A minibinder for a putative IS4 family transposase

The target was a putative IS4 family transposase from Nitrososphaeraceae, possibly a single domain of the protein. Its site combined β-strands with a largely hydrophobic surface on neighbouring helices. All structures and outcomes here were predicted computationally, and none was tested by experiment.

Target sequence: MKRGYLKIHVAVDIRKKKVVSLEVTSEEVHDGKVMKKLVKGASENNGIKRVLADGAYDSKKNFRYLARKGIEAAIKVRKNSSGKAMGCYPRKLVVLQQLSDFDKWKSSVSYGQRWMAESVFSAIKRMFGEYVMARNYQNMVKEMFLKVSLYNMFAGMKL

Starting binder, 87 residues: QFLKDLSDEELKRRAQDFKDYMKEFKKLGDELSKEDLSKIPESSFGIFHYSGASSEEYIDHKYFAKVVLKYAYGKSDEEIEELLKKL

Co-folded model of the target and the binder:
């Protein structure tokens, strides 16, 4: 039986292991369009120094936004990116670094730590279930916000 | 899953399993912090996305949270209501 699908985007504070921003979209929304909303949600409490993201977020618009905010964009660029690309100098620098030596770039920004965001989301699924029960989009969004809020509550509690 | 049909003994066991999982999850994070996190600035955020699917299994998340708070964290009914009001 096929059910409705959500795209669930989380921003996780890597050191605190807490979800600091959550955006839920339908399947039709391009992943790259969510970056600004995620960053705004995360910055409400603290300044942001670095964002680690996969290639779904690789766009000139996102690189310009992060550069404008003084945030280091540790974003994996798309496989066919060109070092001669024009129109976004912050992105061009990252492309050149990754094309030159990806492993060196990965180490320089601690890109491997992005898995911590996956680990937090896996913990949410383990604790509160993998799927969303609600039958309409608005209620699916509310259920995901509740799961995340409960996770953050327990993550902050003493053992 | 029909949590309200479970015995108190089963609810207590599930509440303790939840707390034990959180303890191990935090312990893993602390060990990684010794080696990996010293190299990353504070206020560094990882972004993750997932294409989720709906499930036929229902979980009353607030009820389960109350069970965990009561049986594993020793919270009173009044403390539980205060914590859940903030959500």
């Amino acid at each position: 039986m096929k059910r409705g699908y959500l795209k669930i985007h989380v921003a996780v504070d890597i050191r605190k292991k807490k979800v600091v921003s959550l955006e839920v979209t339908s399947e039709e929304v391009h992943d790259g369009k969510v970056m600004k909303k995620l960053v705004k949600g995360a910055s409400e409490n603290n300044g942001i120094k670095r964002v680690l993201a996969d290639g779904a977020y690789d766009s000139k618009k996102n690189f310009r936004y992060l550069a404008r905010k003084g945030i280091e964009a540790a974003i994996k660029v798309r496989k066919n990116s060109s070092g001669k690309a024009m129109g976004c100098y912050p992105r061009k620098l990252v492309v050149l670094q990754q094309l030159s030596d990806f492993d060196k770039w990965k180490s320089s920004v601690s890109y491997g730590q992005r898995w911590m965001a996956e680990s937090v989301f896996s913990a949410i699924k383990r604790m509160f279930g993998e799927y969303v029960m609600a039958r309409n989009y608005q209620n699916m969004v509310k259920e995901m916000f509740l799961k995340v809020s409960l996770y953050n509550m327990f993550a902050g509690m003493k053992l | 899953q029909f949590l309200k049909d479970l015995s108190d003994e089963e609810l207590k066991r599930r509440a303790q399993d939840f707390k034990d999982y959180m303890k191990e999850f935090k312990k893993l994070g602390d060990e990684l912090s010794k080696e990996d996190l010293s190299k990353i600035p504070e206020s560094s955020f990882g972004i993750f996305h997932y294409s989720g699917a709906s499930s036929e299994e229902y979980i009353d998340h607030k009820y389960f949270a109350k069970v965990v708070l009561k049986y594993a964290y020793g919270k009173s009914d009044e403390e539980i209501e205060e914590l859940l009001k903030k959500l």

The binder threaded a long strand between target strands and laid its first two helices against target helices. Each variant was made from the incumbent, the leading design at that point, and compared with it. Substitutions always refer to the binder.

In K39S/P41D/V68I, K39 at the end of helix 1 had grazed target R50 and S110, loop residue P41 had rested on target K49 and R50, and V68 in helix 2 had met target F154. The variant ranked worse. I68 kept its partner, but D41 left both of proline's and only brushed target R15. Losing proline's rigidity may have loosened the loop.

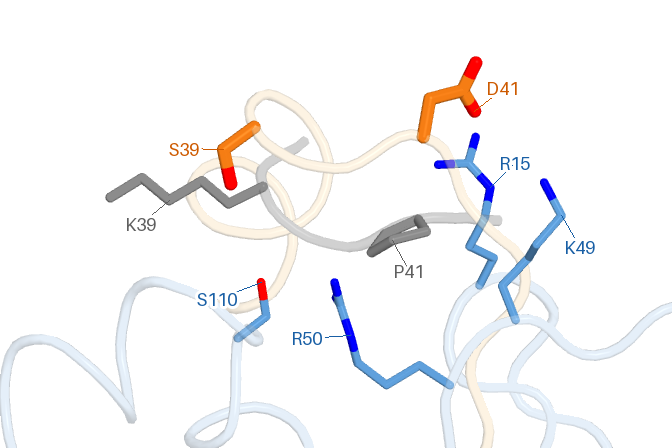
P41D and K39S near target R15, K49, R50 and S110, with old side chains gray, new ones orange and target residues blue. Throughout, dashed lines are the polar contacts of just the one model drawn; a bond that most other predictions lack is treated as absent in the text.

I47E/H49K/Y50K altered the strand. I47 had sat among target A11, M35, L38, V51 and Y57, H49 against target H9, A56 and Y57, and Y50 against target F121 while pairing with target I8. The combination was predicted to be deleterious. E47 traded its hydrophobic pocket for a salt bridge to target R114, K49 moved to target E118, and K50 faced the like charge of target K7. The strand's backbone bonds to target L52 and I8 vanished, suggesting that its nonpolar side chains had held it in place.

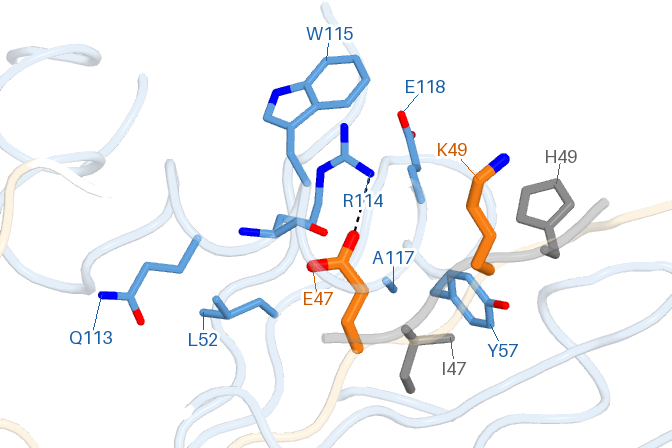
I47E and H49K with target L52, Y57, R114 and E118.

Y21I/Y58V replaced a helix 1 tyrosine lying across target A123, R126 and M127 and a loop tyrosine touching target M133. The change was predicted to be neutral. I21 retained R126 and M127, V58 scarcely reached M133, and binder E24 gained a salt bridge to R126. Neither ring appeared essential.

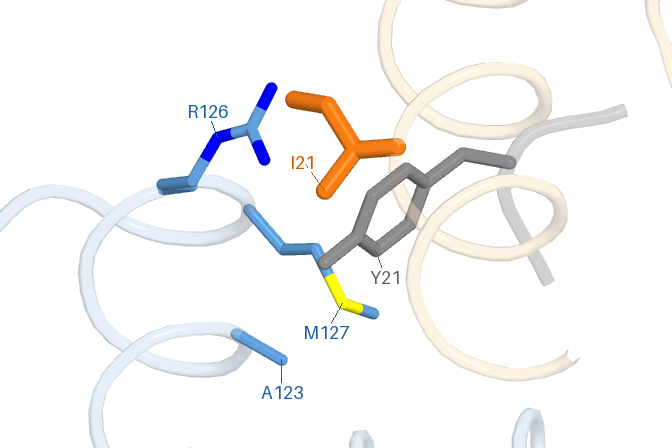
Y21I beside target A123, R126 and M127.

Before K26L/I40L, K26 in helix 1 had hydrogen-bonded to the backbone of target A155 and M157, and loop residue I40 had contacted target L52, S110 and Q113. This pair was expected to enhance affinity and became the incumbent. L26 lay against target K17, while L40 reached target I14 and kept the backbone bond to target R15. Binder D36 and K39 gained hydrogen bonds to target S110 and S107. A better seat for the end of helix 1 may have outweighed the lost lysine bonds.

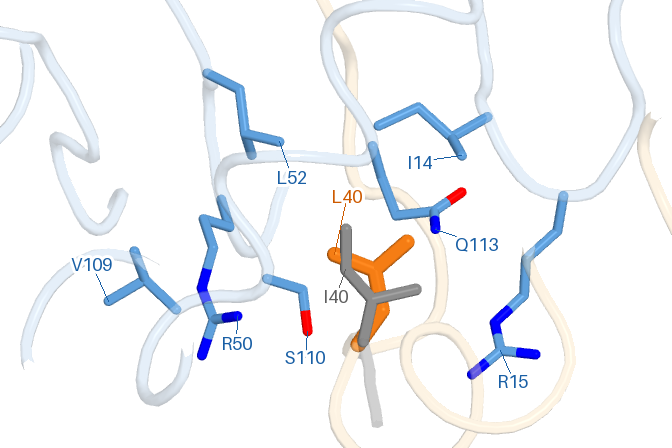
I40L among target I14, R15, L52, S110 and Q113.

L40M/E42Y/Y50K changed the new leucine by target I14 and S110, a loop glutamate skimming target R15, and the strand tyrosine on target F121. It scored below the incumbent. M40 shifted to target R50 and lost the R15 bond, Y42 made little contact, and K50 gave up both F121 and the pairing with target I8. As before, lysine at 50 accompanied a disrupted strand, though its share of the loss was not isolated.

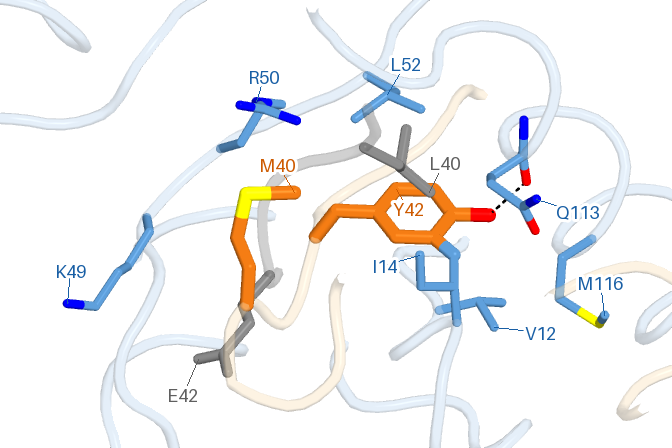
L40M and E42Y near target I14, K49 and R50, with the old binder laid onto the new pose.

In Y21L/M22F/G46T, Y21 had covered target A123, R126 and M127, its neighbour M22 had nestled among target M127, Y151, F154 and A155, and strand residue G46 had paired with target V12. The substitutions were expected to reduce affinity. L21 kept only R126, whereas F22 kept all of methionine's partners. T46 added contacts with target I14, R114 and A117, but binder H49 lost target D54 and A56. Threonine may have crowded a space suited to glycine.

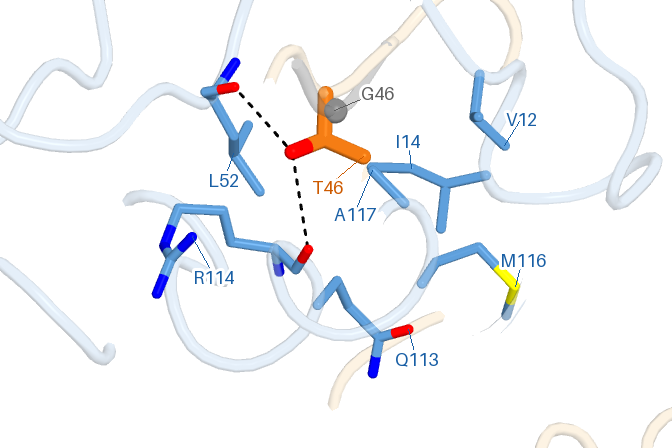
G46T surrounded by target V12, I14, L52, R114 and A117.

F48E/A53K acted on the strand, where F48 had touched target V10, A117, E118 and F121, and A53 target Y5. The variant ranked level with the incumbent. E48 kept its backbone pairing and formed a salt bridge with target R114, but sat near the acidic target D54 and E118. K53 formed a salt bridge with target E130 and paired with target V132. Gains and losses may have cancelled.

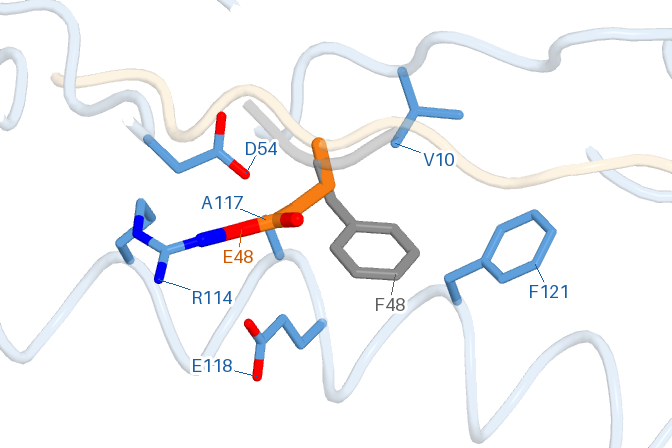
F48E with target V10, D54, R114, E118 and F121.

K19E/M22E placed acids in helix 1, where K19 had brushed target L159 and M22 had occupied the patch of target M127, Y151, F154 and A155. It ranked far worse. E19 had no lasting partner, E22 retained only M127, and binder Y21 and F25 lost contacts too. The likeliest cause was the cost of burying a carboxylate in a hydrophobic patch.

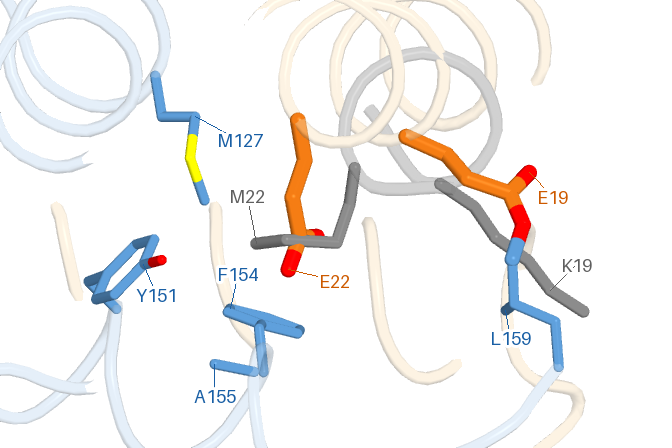
M22E and K19E opposite target M127, Y151, F154, A155 and L159.

For S54A/L69I, strand residue S54 had lain loosely by target K2, Y131 and V132, and L69 in helix 2 against target M153, F154 and M157. No change in affinity was predicted. A54 met target M1, and I69 kept M153 and F154, probably preserving the main hydrophobic contact.

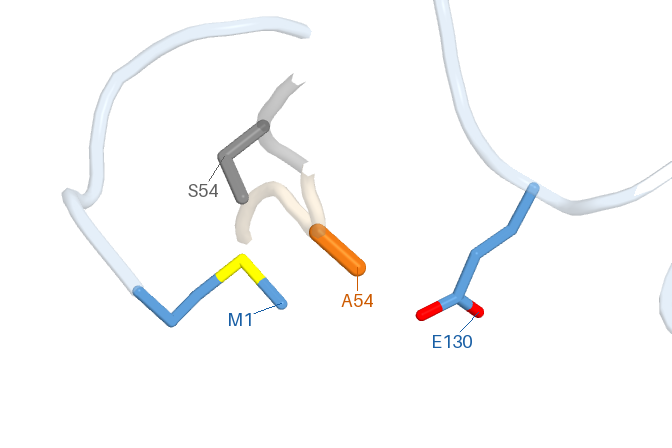
S54A near target M1 and E130, with the old binder laid onto the new pose.

S38T/L83M involved a helix 1 serine just within reach of target R15 and a helix 3 leucine grazing target M153. The result scored about the same as the incumbent. T38 had no steady contact, while M83 settled against target M153 and M157. Both positions seemed too peripheral to matter much.

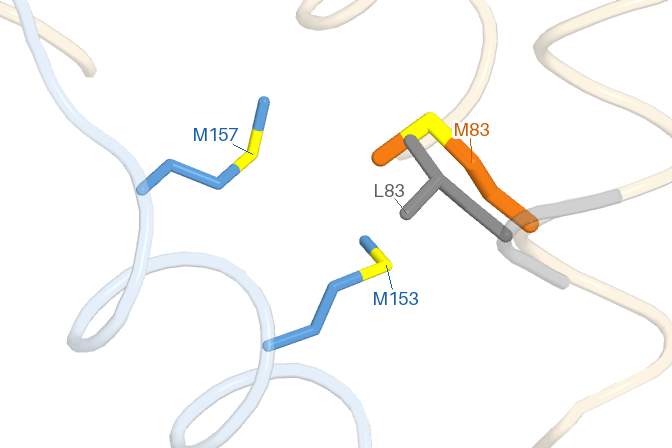
L83M beside target M153 and M157.

In L37A/L87K, L37 in helix 1 had touched target R15 and bonded to it through the backbone, and the terminal L87 had rested on target S149 and L150. The prediction was again neutral. A37 kept the backbone bond, and K87 kept both partners, hydrogen-bonded to S149 and reached target M153. Lysine's aliphatic stem plausibly stood in for leucine.

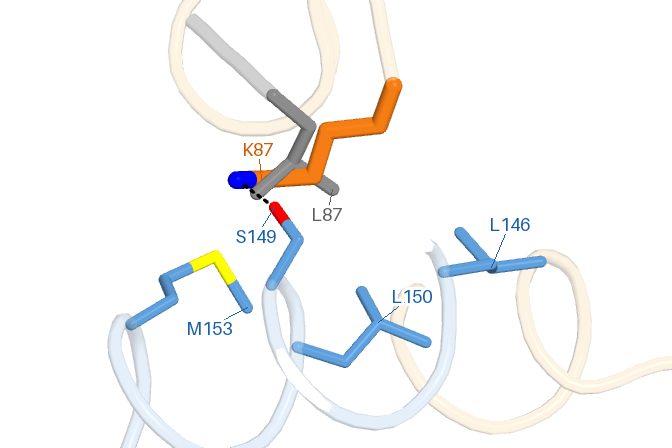
L87K with target L146, S149, L150 and M153.

S33V/P41W replaced a helix 1 serine in faint contact with target Q113 and the proline on target K49 and R50. The variant scored below the incumbent. The binder shifted, bringing W41 to target V12 and Q113, while V33 made only light contacts. Binder F18 and Y21 lost target F128 and M127, respectively. Both replacements of P41 had abandoned K49 and R50, consistent with proline shaping this loop.

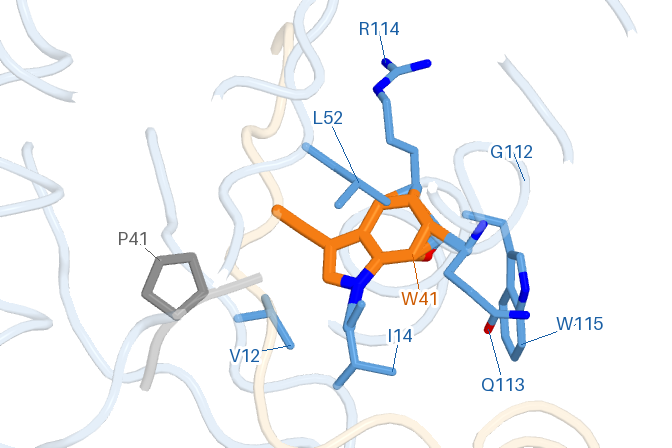
P41W near target V12, I14 and Q113, with the old binder laid onto the new pose.

With F25Y/L40M, F25 in helix 1 had been seated among target S119, V120, A123 and Y151, and L40 against target I14 and S110. Affinity was expected to fall. Y25 hydrogen-bonded to S119 and Y151 but lost V120, and binder M22 lost Y151. M40 kept leucine's partners and added target L52 and Q113. The hydroxyl may have displaced the ring, though the contacts gave no clear explanation, and methionine at 40 could also have contributed.

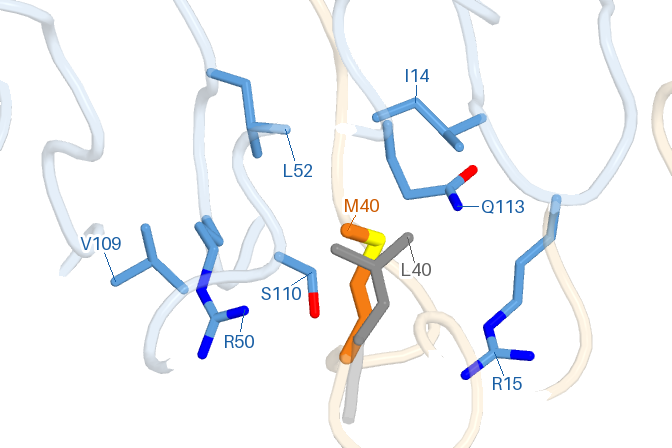
L40M among target I14, R15, L52, S110 and Q113.

M22L/H61T/V68A spanned two helices. M22 had contacted target M127, Y151, F154 and A155, H61 had touched target F128 and K147 and hydrogen-bonded to target E143, and V68 had met F154. The set was predicted to be beneficial and became the incumbent. L22 retained M127 and F154, T61 kept F128 and the E143 bond while gaining target L146, and A68 still met F154. Smaller side chains may have let helix 2 sit closer, although no substitution was assessed alone.

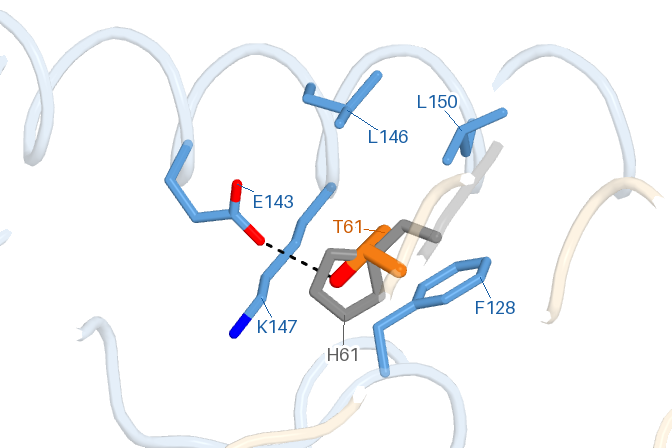
H61T with target F128, E143, L146 and K147.

In S51D/Y58A, strand residue S51 had only skimmed target L6 and K7, and Y58 had leaned on target M133. This variant ranked better and was carried forward. D51 remained in light contact, whereas A58 touched target Y131, V132 and M133, and binder A53 regained its backbone pairing with V132. Alanine may have allowed a closer approach than tyrosine or the earlier valine, though D51 could have helped.

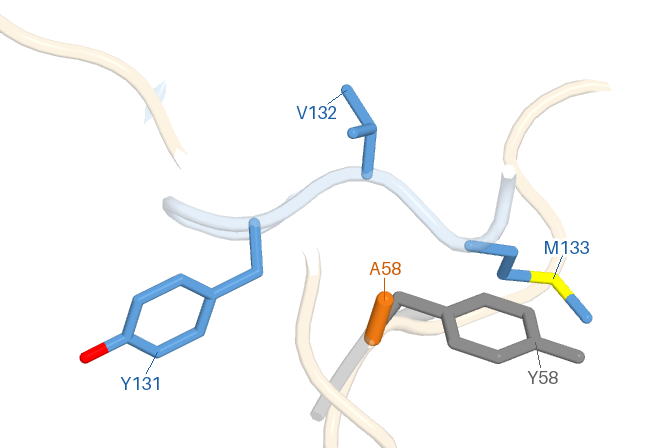
Y58A against target Y131, V132 and M133.

The best design overall carried M22L/K26L/I40L/S51D/Y58A/H61T/V68A. It ranked far better than the start, and its interface was predicted with confidence.

Final binder: QFLKDLSDEELKRRAQDFKDYLKEFLKLGDELSKEDLSKLPESSFGIFHYDGASSEEAIDTKYFAKVALKYAYGKSDEEIEELLKKL

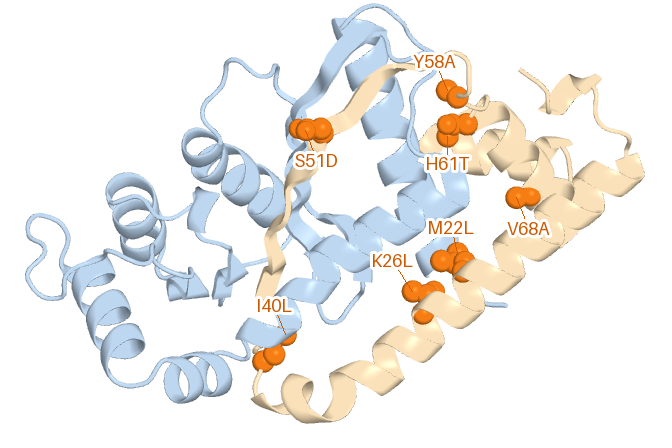
The final complex, with the target pale blue, the binder pale orange and side chains that differ from the start as orange spheres.

The predictions favored a binder strand paired along target L6, I8, V10, V12 and I14, with hydrophobic F45 and I47 anchoring it, glycine at 46 and an aromatic residue at 50 on target F121. Leucine at 40 and proline at 41 suited the loop leading into it. On the helical surface, they favored nonpolar binder residues at 18, 22, 25, 65 and 69 over target A123, M127, F128, L150 and F154, with leucine at 22 and 26 and small side chains at 58, 61 and 68. Since substitutions came in groups, these preferences were inferences.

The chief thing to avoid was charge at binder position 22, followed by charge at 47, 49 and 50, replacement of P41, and added bulk at 25 or 46. Charge was tolerated at 87 and in the 48/53 pair. Extra hydrogen bonds or salt bridges did not by themselves raise predicted affinity, which seemed to depend more on intact strand pairing and a close hydrophobic fit.